Our target is a DUF559 domain-containing protein, known from metagenomes.

Target: MVEENFTDIEQMVEDWLIKHKIPYQSQVSLRGGAFELGGSKIDFIIEGNICLRIQGSYWHSGVEKIGRDAVQRELLESDGWIIVDLWEDIIKDPARFDQAMRLAIQGEEMPH

Starting antibody, heavy and light variable domains: VH: QVQLQESGPGLVAPSQSLSITCTVSGFDLEFSSVNWVRQPPGKGLEWLGMIWISGKTYYNSALKSRLSISKDNSKSQVFLKMNSLHTDDTARYYCARGFGAGLGYWGQGTTVTVSS VL: DIVLTQSPASLSASVGETVTITCRASGNLYINLAWYQQKQGKSPQLLVYYVSNLKDGVPSRFSGSGSGTQYSLKINSLQPDDFGSYYCQHYYKGRLTFGGGTKLEIK

Here is the predicted structure of the unmutated complex.
């Protein structure tokens, strides 16, 4: 169930980008990908170097995952990337999704 | 289909200002940045600046004091202004839409000659 | 700002040959490197982005590679349509920088 919902939320973000004709690259490995410290597989890259990371539930994320994601963000940002985390709770909320995406294409994150 | 088209003055005198309009279609300026690039005759490409969807602007540091980029989303237009022209500013001027970390869609360009 | 130095500035080659154009950077570019083709009298066209990704419609005989400060564009089995100028480009935090260009002429 969680894995199926995770795939669905990636598709929802991609569909939004396609609807608004925003060029993107998907599934991009940075800093050696998942095998190196600070490496990431980025769900989408848009508008210069804005990296969209699709995240599961914010409220159910473990402390170790949160810490690892913060280290990855710091390293990628030191390389000049702009990181925008898009959380499942927000993506699935029809009242917040469109605005969250409009912030994301400006390199900004919606507060929880 | 994405299209960009530049419209400029052609001939401009030294010390005057240059104004060029980029008219876009096939996408909305609410959802994409636009860049300006120039190319002097027989020479390479020089990036001038960019305007983001928010209206925030970035400029080539060597030219920053003379450049201004603005836009009107409702008219699908982006504007380049360059002050204090020299003959060295003679070039073909392009507007271009971003694609990843590059410029994936370009206008035809418009030639501006700075001459007395 | 990062300075990009292309080499060679010009080269002549025959149809069917393989050529390599080099872009050297004054600092680490990571993956923020693109390549363009410009034919005489035309607008530039994006060929390669993020070092090695071909833009849609670009023939597979084009390939990009490199890391750190050294990057290359390789064109296998040159076709008549491949002659023109080639530029590398770096992107960093909203700013772009172009290399000086390489003119590829038919021998």
């Amino acid at each position: 169930m969680v894995e199926e919902n995770f795939t669905d939320i990636e598709q929802m973000v991609e569909d939004w980008l396609i609807k608004h004709k925003i060029p993107y690259q998907s599934q991009v490995s940075l800093r050696g990908g998942a095998f190196e410290l600070g490496g990431s597989k980025i769900d989408f890259i848009i508008e210069g170097n804005i990296c969209l990371r699709i995240q599961g539930s914010y409220w159910h994320s473990g402390v170790e995952k949160i810490g690892r994601d913060a280290v990855q963000r710091e390293l990628l940002e030191s390389d000049g990337w702009i990181i925008v985390d898009l959380w499942e709770d927000i993506i699935k909320d029809p009242a917040r999704f469109d605005q969250a995406m409009r912030l994301a294409i400006q390199g900004e994150e919606m507060p929880h | 289909q994405v299209q960009l088209q530049e419209s400029g003055p052609g001939l401009v005198a030294p010390s005057q200002s240059l104004s060029i309009t980029c008219t876009v279609s096939g996408f909305d300026l609410e959802f994409s940045s636009v860049n300006w690039v120039r190319q002097p005759p027989g020479k390479g490409l020089e990036w001038l600046g960019m305007i983001w969807i928010s209206g925030k602007t970035y400029y080539n540091s060597a030219l920053k004091s003379r450049l201004s980029i603005s836009k009107d989303n409702s008219k699908s237009q982006v504007f380049l202004k360059m002050n204090s022209l020299h003959t060295d500013d003679t070039a073909r001027y392009y507007c271009a839409r971003g694609f990843g970390a590059g410029l994936g869609y370009w206008g035809q360009g418009t030639t501006v000659t700075v001459s007395s | 700002d990062i300075v990009l130095t292309q080499s060679p500035a010009s080269l002549s080659a025959s149809v069917g040959e393989t050529v390599t154009i080099t872009c050297r950077a004054s600092g680490n570019l990571y993956i923020n490197l693109a390549w363009y083709q410009q034919k005489q009298g035309k607008s530039p066209q994006l060929l390669v982005y993020y070092v090695s990704n071909l833009k849609d419609g670009v023939p597979s005989r084009f390939s990009g590679s490199g890391s750190g400060t050294q990057y290359s564009l390789k064109i296998n089995s040159l076709q008549p349509d491949d002659f023109g100028s080639y530029y590398c480009q770096h992107y960093y935090k909203g700013r772009l920088t172009f290399g000086g260009g390489t003119k590829l002429e038919i021998k």

Every structure and every effect on binding in what follows comes from a structure prediction model's scoring of the interface; none of it is measured.

The first variant is light-chain N32M, with residues counted straight along each chain. N32 sits in CDR-L1, and in the starting design, our first parent, it packs against the target's W81. Swapping asparagine for methionine trades a polar side chain for a greasy, flexible one. By the model, the variant is about as likely to bind as the parent, so the parent stays. M32 still rests on W81. Nearby, light-chain Y30 loses its hydrogen bond to the target's D79, while light-chain Y91 lets go of G48 and picks up a hydrogen bond to N49. One plausible reading is that W81, a large aromatic surface, accepts either side chain.

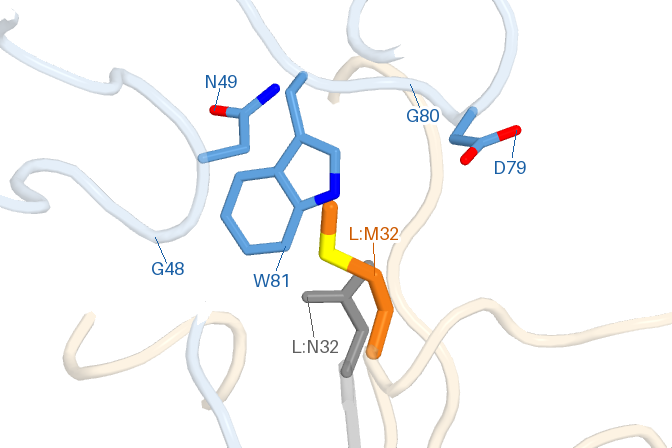
Light-chain N32M, with the old side chain in gray, the new one in orange and the target's G48, N49, D79, G80 and W81 in blue. These views use one predicted model apiece and draw its polar contacts as dashes; only those that persist from model to model count as bonds in the text.

Next, heavy-chain F99V, in CDR-H3. In the parent, F99 packs against the target's P23. Valine is also hydrophobic, but it is smaller and has no ring. The variant is far less likely to bind, by the model, and the parent is kept. There are no new contacts to discuss, because the model finds no placement of this antibody that it trusts. Probably valine offers too little surface to cover the proline as the phenylalanine did.

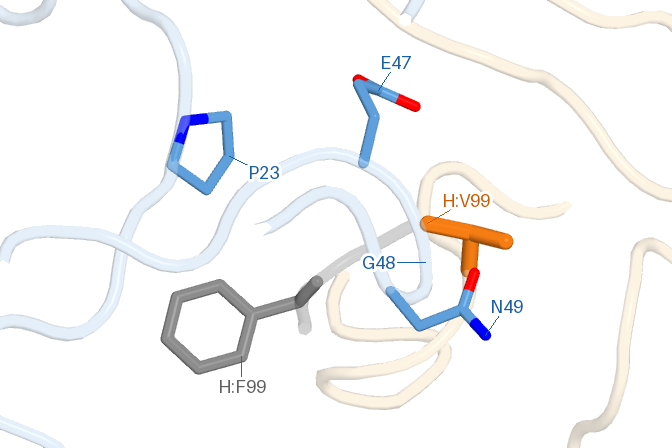
Heavy-chain F99V, laid onto the earlier design's pose, near the target's P23, E47, G48 and N49.

Now heavy-chain S33E, in CDR-H1. The parent's S33 makes two hydrogen bonds to the target's E47, one from its backbone and one from its side chain. The substitution puts a longer, negatively charged side chain in place of a small neutral one. By the model, this variant is less likely to bind, and we go on with the same parent. E33 now lies close to E47, and two negative charges side by side should repel each other, which probably explains the loss. Heavy-chain F31 also gives up its contact with W16. Light-chain N32 gains a hydrogen bond to the backbone of G48, but that doesn't rescue the variant.

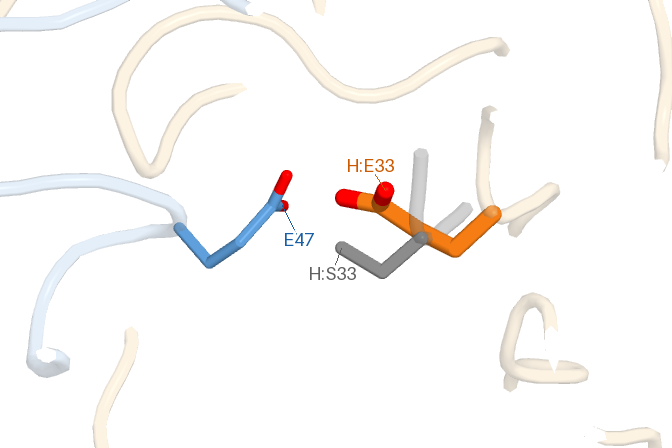
Heavy-chain S33E beside the target's E47.

Heavy-chain F31R stays in CDR-H1. F31 is the busiest side chain in the parent: it packs against W16, H20, I22, R102 and I105 of the target. Arginine is long enough to reach much of that surface, but it carries a positive charge. The model rates the variant as far less likely to bind, so the parent doesn't change. It no longer offers a docked arrangement with any confidence. A likely reason is that a charged side chain is a poor substitute in a largely hydrophobic patch, and the target's own R102 is positive too.

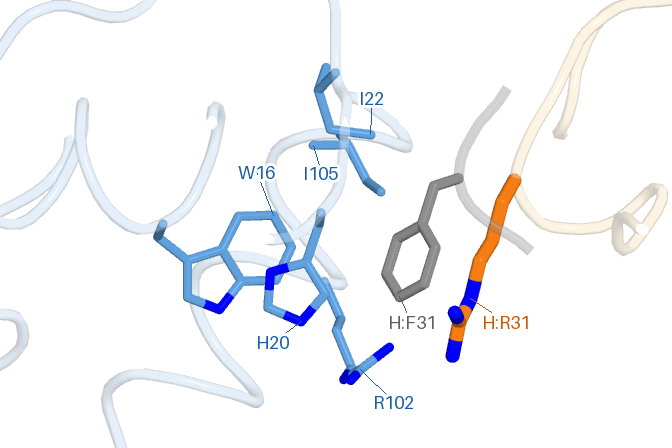
Heavy-chain F31R with the target's W16, H20, I22, R102 and I105.

At the same position, heavy-chain F31S removes the ring without adding a charge. The contacts at stake are the same five: W16, H20, I22, R102 and I105. Again the variant is much less likely to bind, by the model, and the parent holds its place. Here too, the predicted complex falls apart into poses that can't be relied on. Serine is small and polar, so it presumably leaves most of that patch uncovered. Charge, then, can't be the only problem at this position; losing the phenylalanine's bulk seems to matter as well.

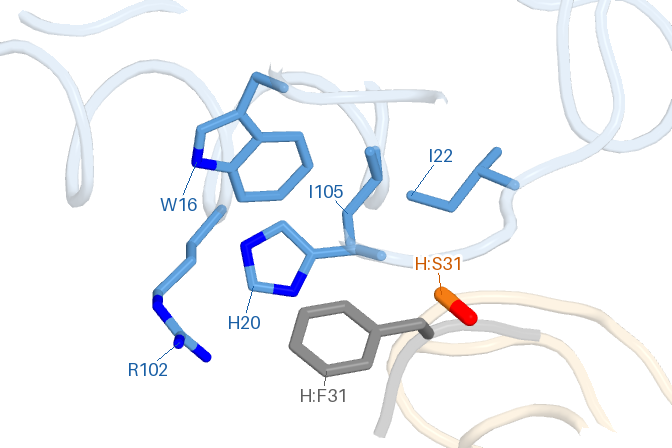
Heavy-chain F31S, laid onto the earlier design's pose, with the target's W16, H20, I22, R102 and I105.

Heavy-chain G100D takes us back to CDR-H3, right next to F99. G100 has no side chain to offer; its contribution in the parent is a hydrogen bond between its backbone and the backbone of the target's G48. Aspartate brings both bulk and a negative charge. This variant, by the model, is far less likely to bind, and we keep the parent. No dependable pose comes back, so we can't see what D100 would touch. My guess is that there is little room for a side chain where the two backbones meet, though one substitution can't separate size from charge.

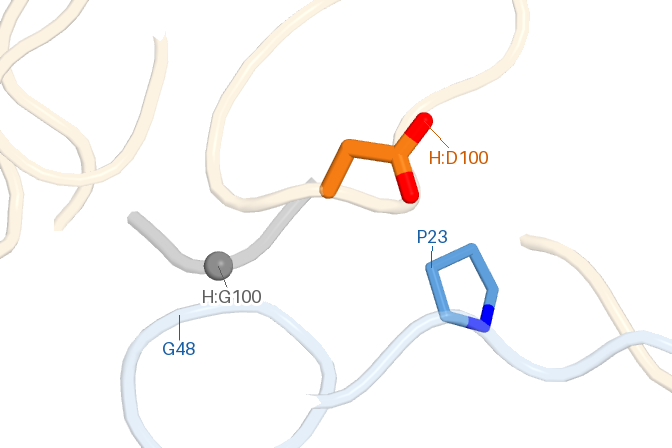
Heavy-chain G100D near the target's P23 and G48.

Heavy-chain F99W returns to the position where we saw valine. The parent's F99 packs against P23, and tryptophan is the larger aromatic. By the model, this variant is more likely to bind than its parent, and it becomes the new parent. W99 keeps P23 and also packs against K21. There are costs: heavy-chain F31 loses I22, S33 loses its side-chain hydrogen bond to E47, and heavy-chain R97 loses its hydrogen bond to the backbone of K21. On the light chain, I31 now reaches Q25, and N32 contacts G48 and hydrogen-bonds to its backbone. The broader aromatic surface at 99 is a reasonable explanation for the gain.

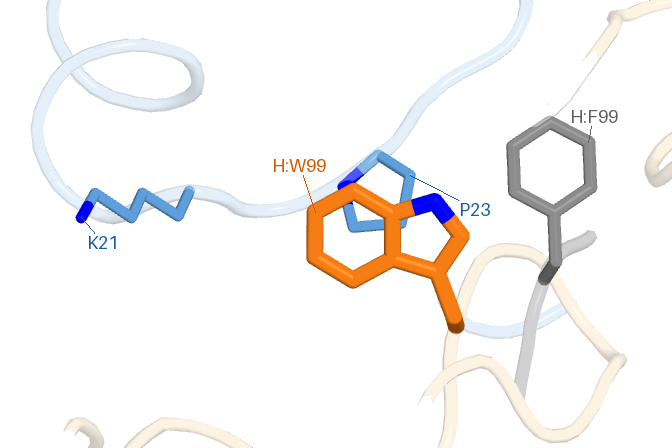
Heavy-chain F99W with the target's K21 and P23.

With tryptophan in place, heavy-chain W99A cuts that side chain back to a single methyl group. What W99 touches in the parent is K21 and P23. The variant drops to being far less likely to bind, by the model, and W99 stays. Once more, the model can't place the antibody convincingly. Alanine is hydrophobic but tiny, so it probably can't cover the proline and the lysine. That agrees with what valine did here: being hydrophobic isn't enough without size.

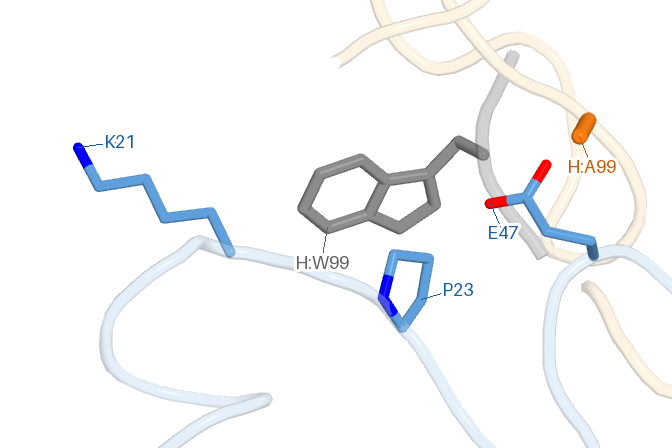
Heavy-chain W99A, laid onto the earlier design's pose, with the target's K21, P23 and E47.

Light-chain Y30S moves us to CDR-L1. In the current parent, Y30 packs against W81. Serine gives up the whole aromatic ring for a small polar side chain, so you might pause here and guess. By the model, the variant is far more likely to bind, and it is the parent from here on. S30 still packs against W81. Around it, heavy-chain S33 regains its hydrogen bond to E47, light-chain N32 switches from G48 to a hydrogen bond with N49, and light-chain Y91 now hydrogen-bonds to the backbone of G48, while light-chain Y50 loses its own bond there. Perhaps the smaller side chain lets the neighboring residues settle better, but the contacts alone don't fully account for so large a gain.

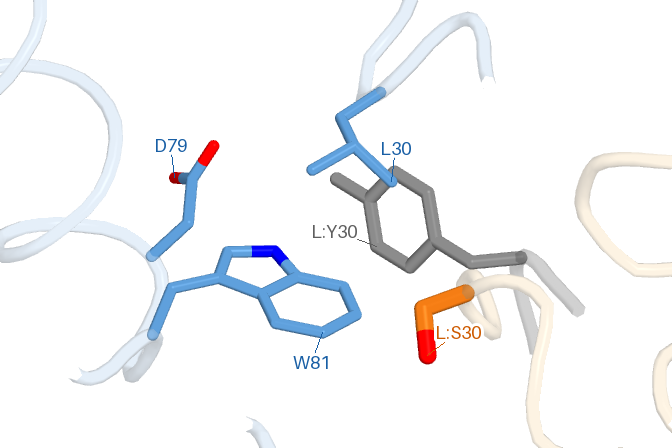
Light-chain Y30S near the target's L30, D79 and W81.

Light-chain N32F revisits the position of our first variant, now in a different parent. Here N32 makes a hydrogen bond to N49. Phenylalanine can't make that bond with its side chain, but it has far more surface for packing. The variant is less likely to bind, by the model, and the parent stands. F32 does pack against N49, G80 and W81, yet the whole antibody shifts on the target. Light-chain S30 loses W81, and light-chain I31 trades Q25 and I45 for W81. On the heavy chain, R97 gains P23 and A101 gains G48. The bulky ring probably forces that shift, at the cost of the polar contact.

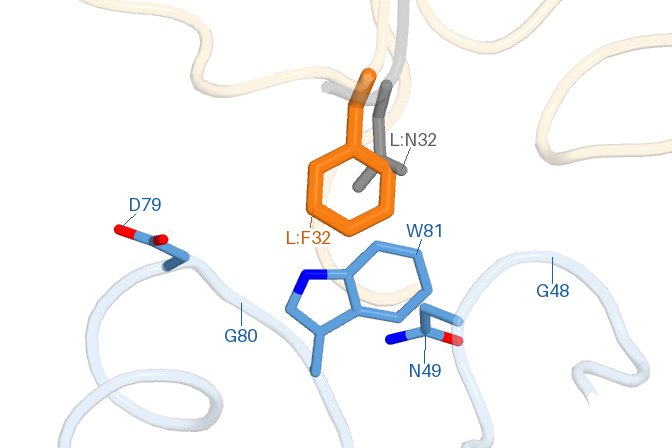
Light-chain N32F, with the old binder laid onto the new pose, near the target's G48, N49, D79, G80 and W81.

Heavy-chain F31L asks a finer question at position 31. In this parent, F31 packs against W16, H20, R102 and I105. Leucine is uncharged and hydrophobic, so it avoids the obvious faults of arginine and serine. Even so, the variant is far less likely to bind, by the model, and F31 remains. L31 keeps only H20. Heavy-chain S33 loses its hydrogen bond to E47, and light-chain Y91 loses its contacts with E47 and the backbone of G48; light-chain N32 and Y50 both pick up hydrogen bonds to that G48 backbone. It looks as though this patch needs the breadth of an aromatic ring, not just a greasy side chain.

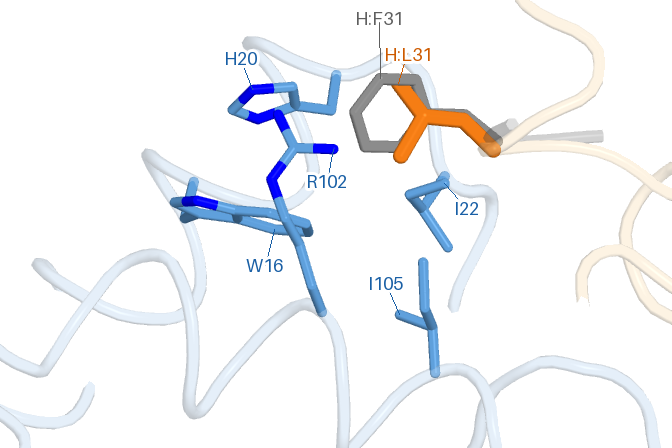
Heavy-chain F31L with the target's W16, H20, I22, R102 and I105.

Light-chain K93R is a gentle change in CDR-L3, one positive side chain for another. In the parent, K93 packs against N49, makes a hydrogen bond to it through its backbone, and reaches the backbone of G80 with its side chain. The model sees no real difference in how likely the variant is to bind, and the parent carries on. R93 keeps all of those contacts and adds packing against G80 and I82. Since charge and hydrogen bonding are preserved, an even result is unsurprising, and the extra packing seems to buy little.

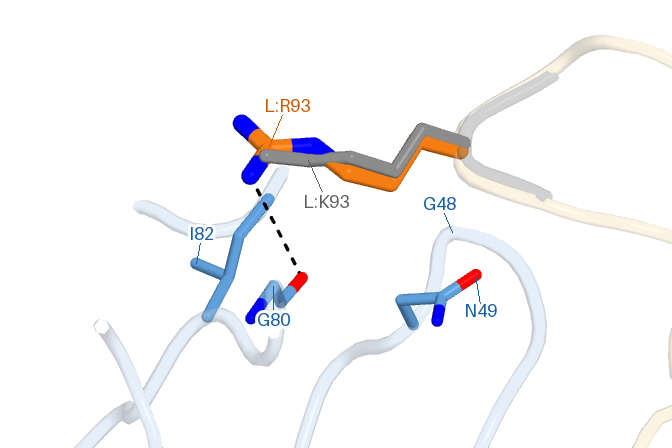
Light-chain K93R with the target's G48, N49, G80 and I82.

Heavy-chain S54N is in CDR-H2. The parent's S54 only grazes the target's Q106. Asparagine is polar like serine, but a little larger. By the model, the variant is just as likely to bind as the parent, give or take, so S54 stays. N54 does pack properly against Q106. This spot is probably marginal to the interface, where one more polar contact changes little.

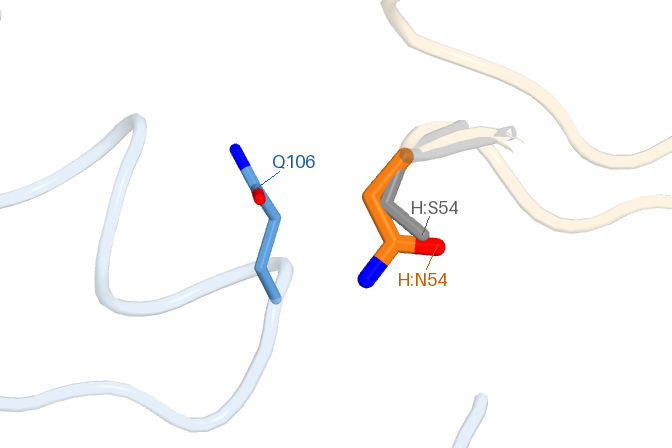
Heavy-chain S54N beside the target's Q106.

Light-chain Y92H, back in CDR-L3, replaces one ring with a smaller, more polar one. Y92 packs against G80 in the parent. The variant is far less likely to bind, by the model, and tyrosine is retained. H92 loses G80 and makes only slight contact with D79. Heavy-chain S33 loses E47, light-chain Y91 loses the G48 backbone, and light-chain N32 swaps N49 for G48. The smaller ring probably can't cover G80 as tyrosine does.

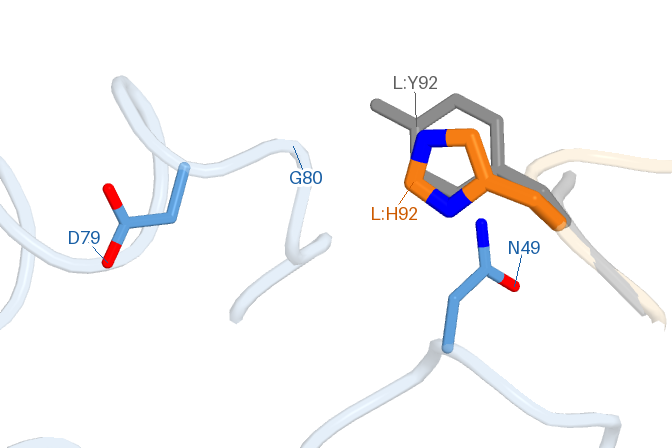
Light-chain Y92H with the target's N49, D79 and G80.

Light-chain Y50R is in CDR-L2, where the parent's Y50 packs against Y24 and Q25. Arginine exchanges that aromatic ring for a long, charged chain. It is less likely to bind, by the model, and the parent keeps its tyrosine. R50 makes a hydrogen bond to N49 instead. Light-chain I31 leaves Q25 and I45 for W81, and light-chain Y91 moves from E47 to N49. One new polar contact apparently doesn't repay the lost aromatic packing.

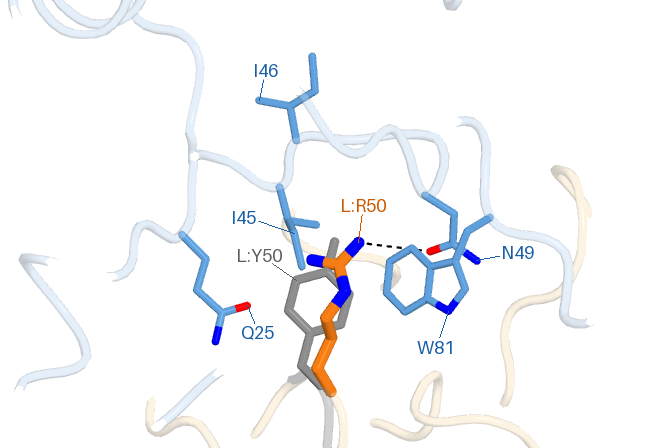
Light-chain Y50R, with the old binder laid onto the new pose, near the target's Q25, I45, I46, N49 and W81.

So the best design is the starting antibody with heavy-chain F99W plus light-chain Y30S, and by the model it is far more likely to bind than the start.

Final antibody, heavy and light variable domains: VH: QVQLQESGPGLVAPSQSLSITCTVSGFDLEFSSVNWVRQPPGKGLEWLGMIWISGKTYYNSALKSRLSISKDNSKSQVFLKMNSLHTDDTARYYCARGWGAGLGYWGQGTTVTVSS VL: DIVLTQSPASLSASVGETVTITCRASGNLSINLAWYQQKQGKSPQLLVYYVSNLKDGVPSRFSGSGSGTQYSLKINSLQPDDFGSYYCQHYYKGRLTFGGGTKLEIK

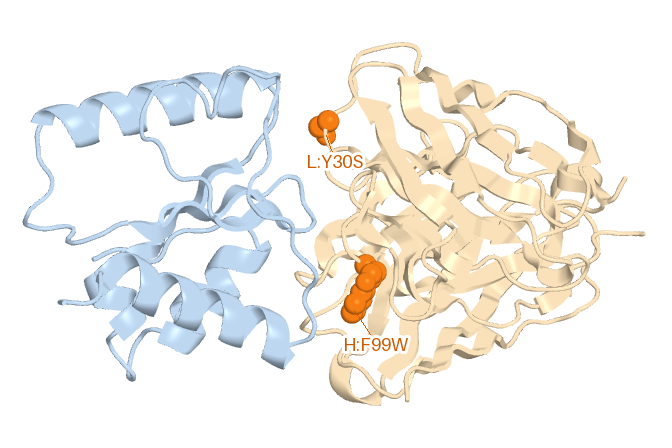
The whole final complex, with the target in pale blue, the binder in pale orange, and the side chains that differ from the start as orange spheres.

What does this target want from a binder, as far as the predictions go? Above all, they favor a phenylalanine at heavy-chain 31, against W16, H20, R102 and I105. Arginine, serine and leucine all fail there, so avoid charge, small size and even a plain aliphatic. At heavy-chain 99, over K21 and P23, they favor a large aromatic: tryptophan over phenylalanine, with valine and alanine far behind. Next door, keep glycine at 100, or at least avoid aspartate. At heavy-chain 33, facing E47, a small side chain that can hydrogen-bond is favored, and a negative one is not.

On the light chain, serine is strongly preferred to tyrosine at 30, although the reason stays open. At 32, asparagine is a sound choice: phenylalanine does worse, while methionine made no difference in the starting design. Tyrosines at 50 and 92 are worth keeping for their packing on Y24 and Q25, and on G80. Light-chain 93 and heavy-chain 54 are more forgiving, at least to arginine and asparagine. In short, the predictions favor broad aromatic contacts on the heavy chain, modest polar residues near E47 and N49, and no added negative charge beside E47.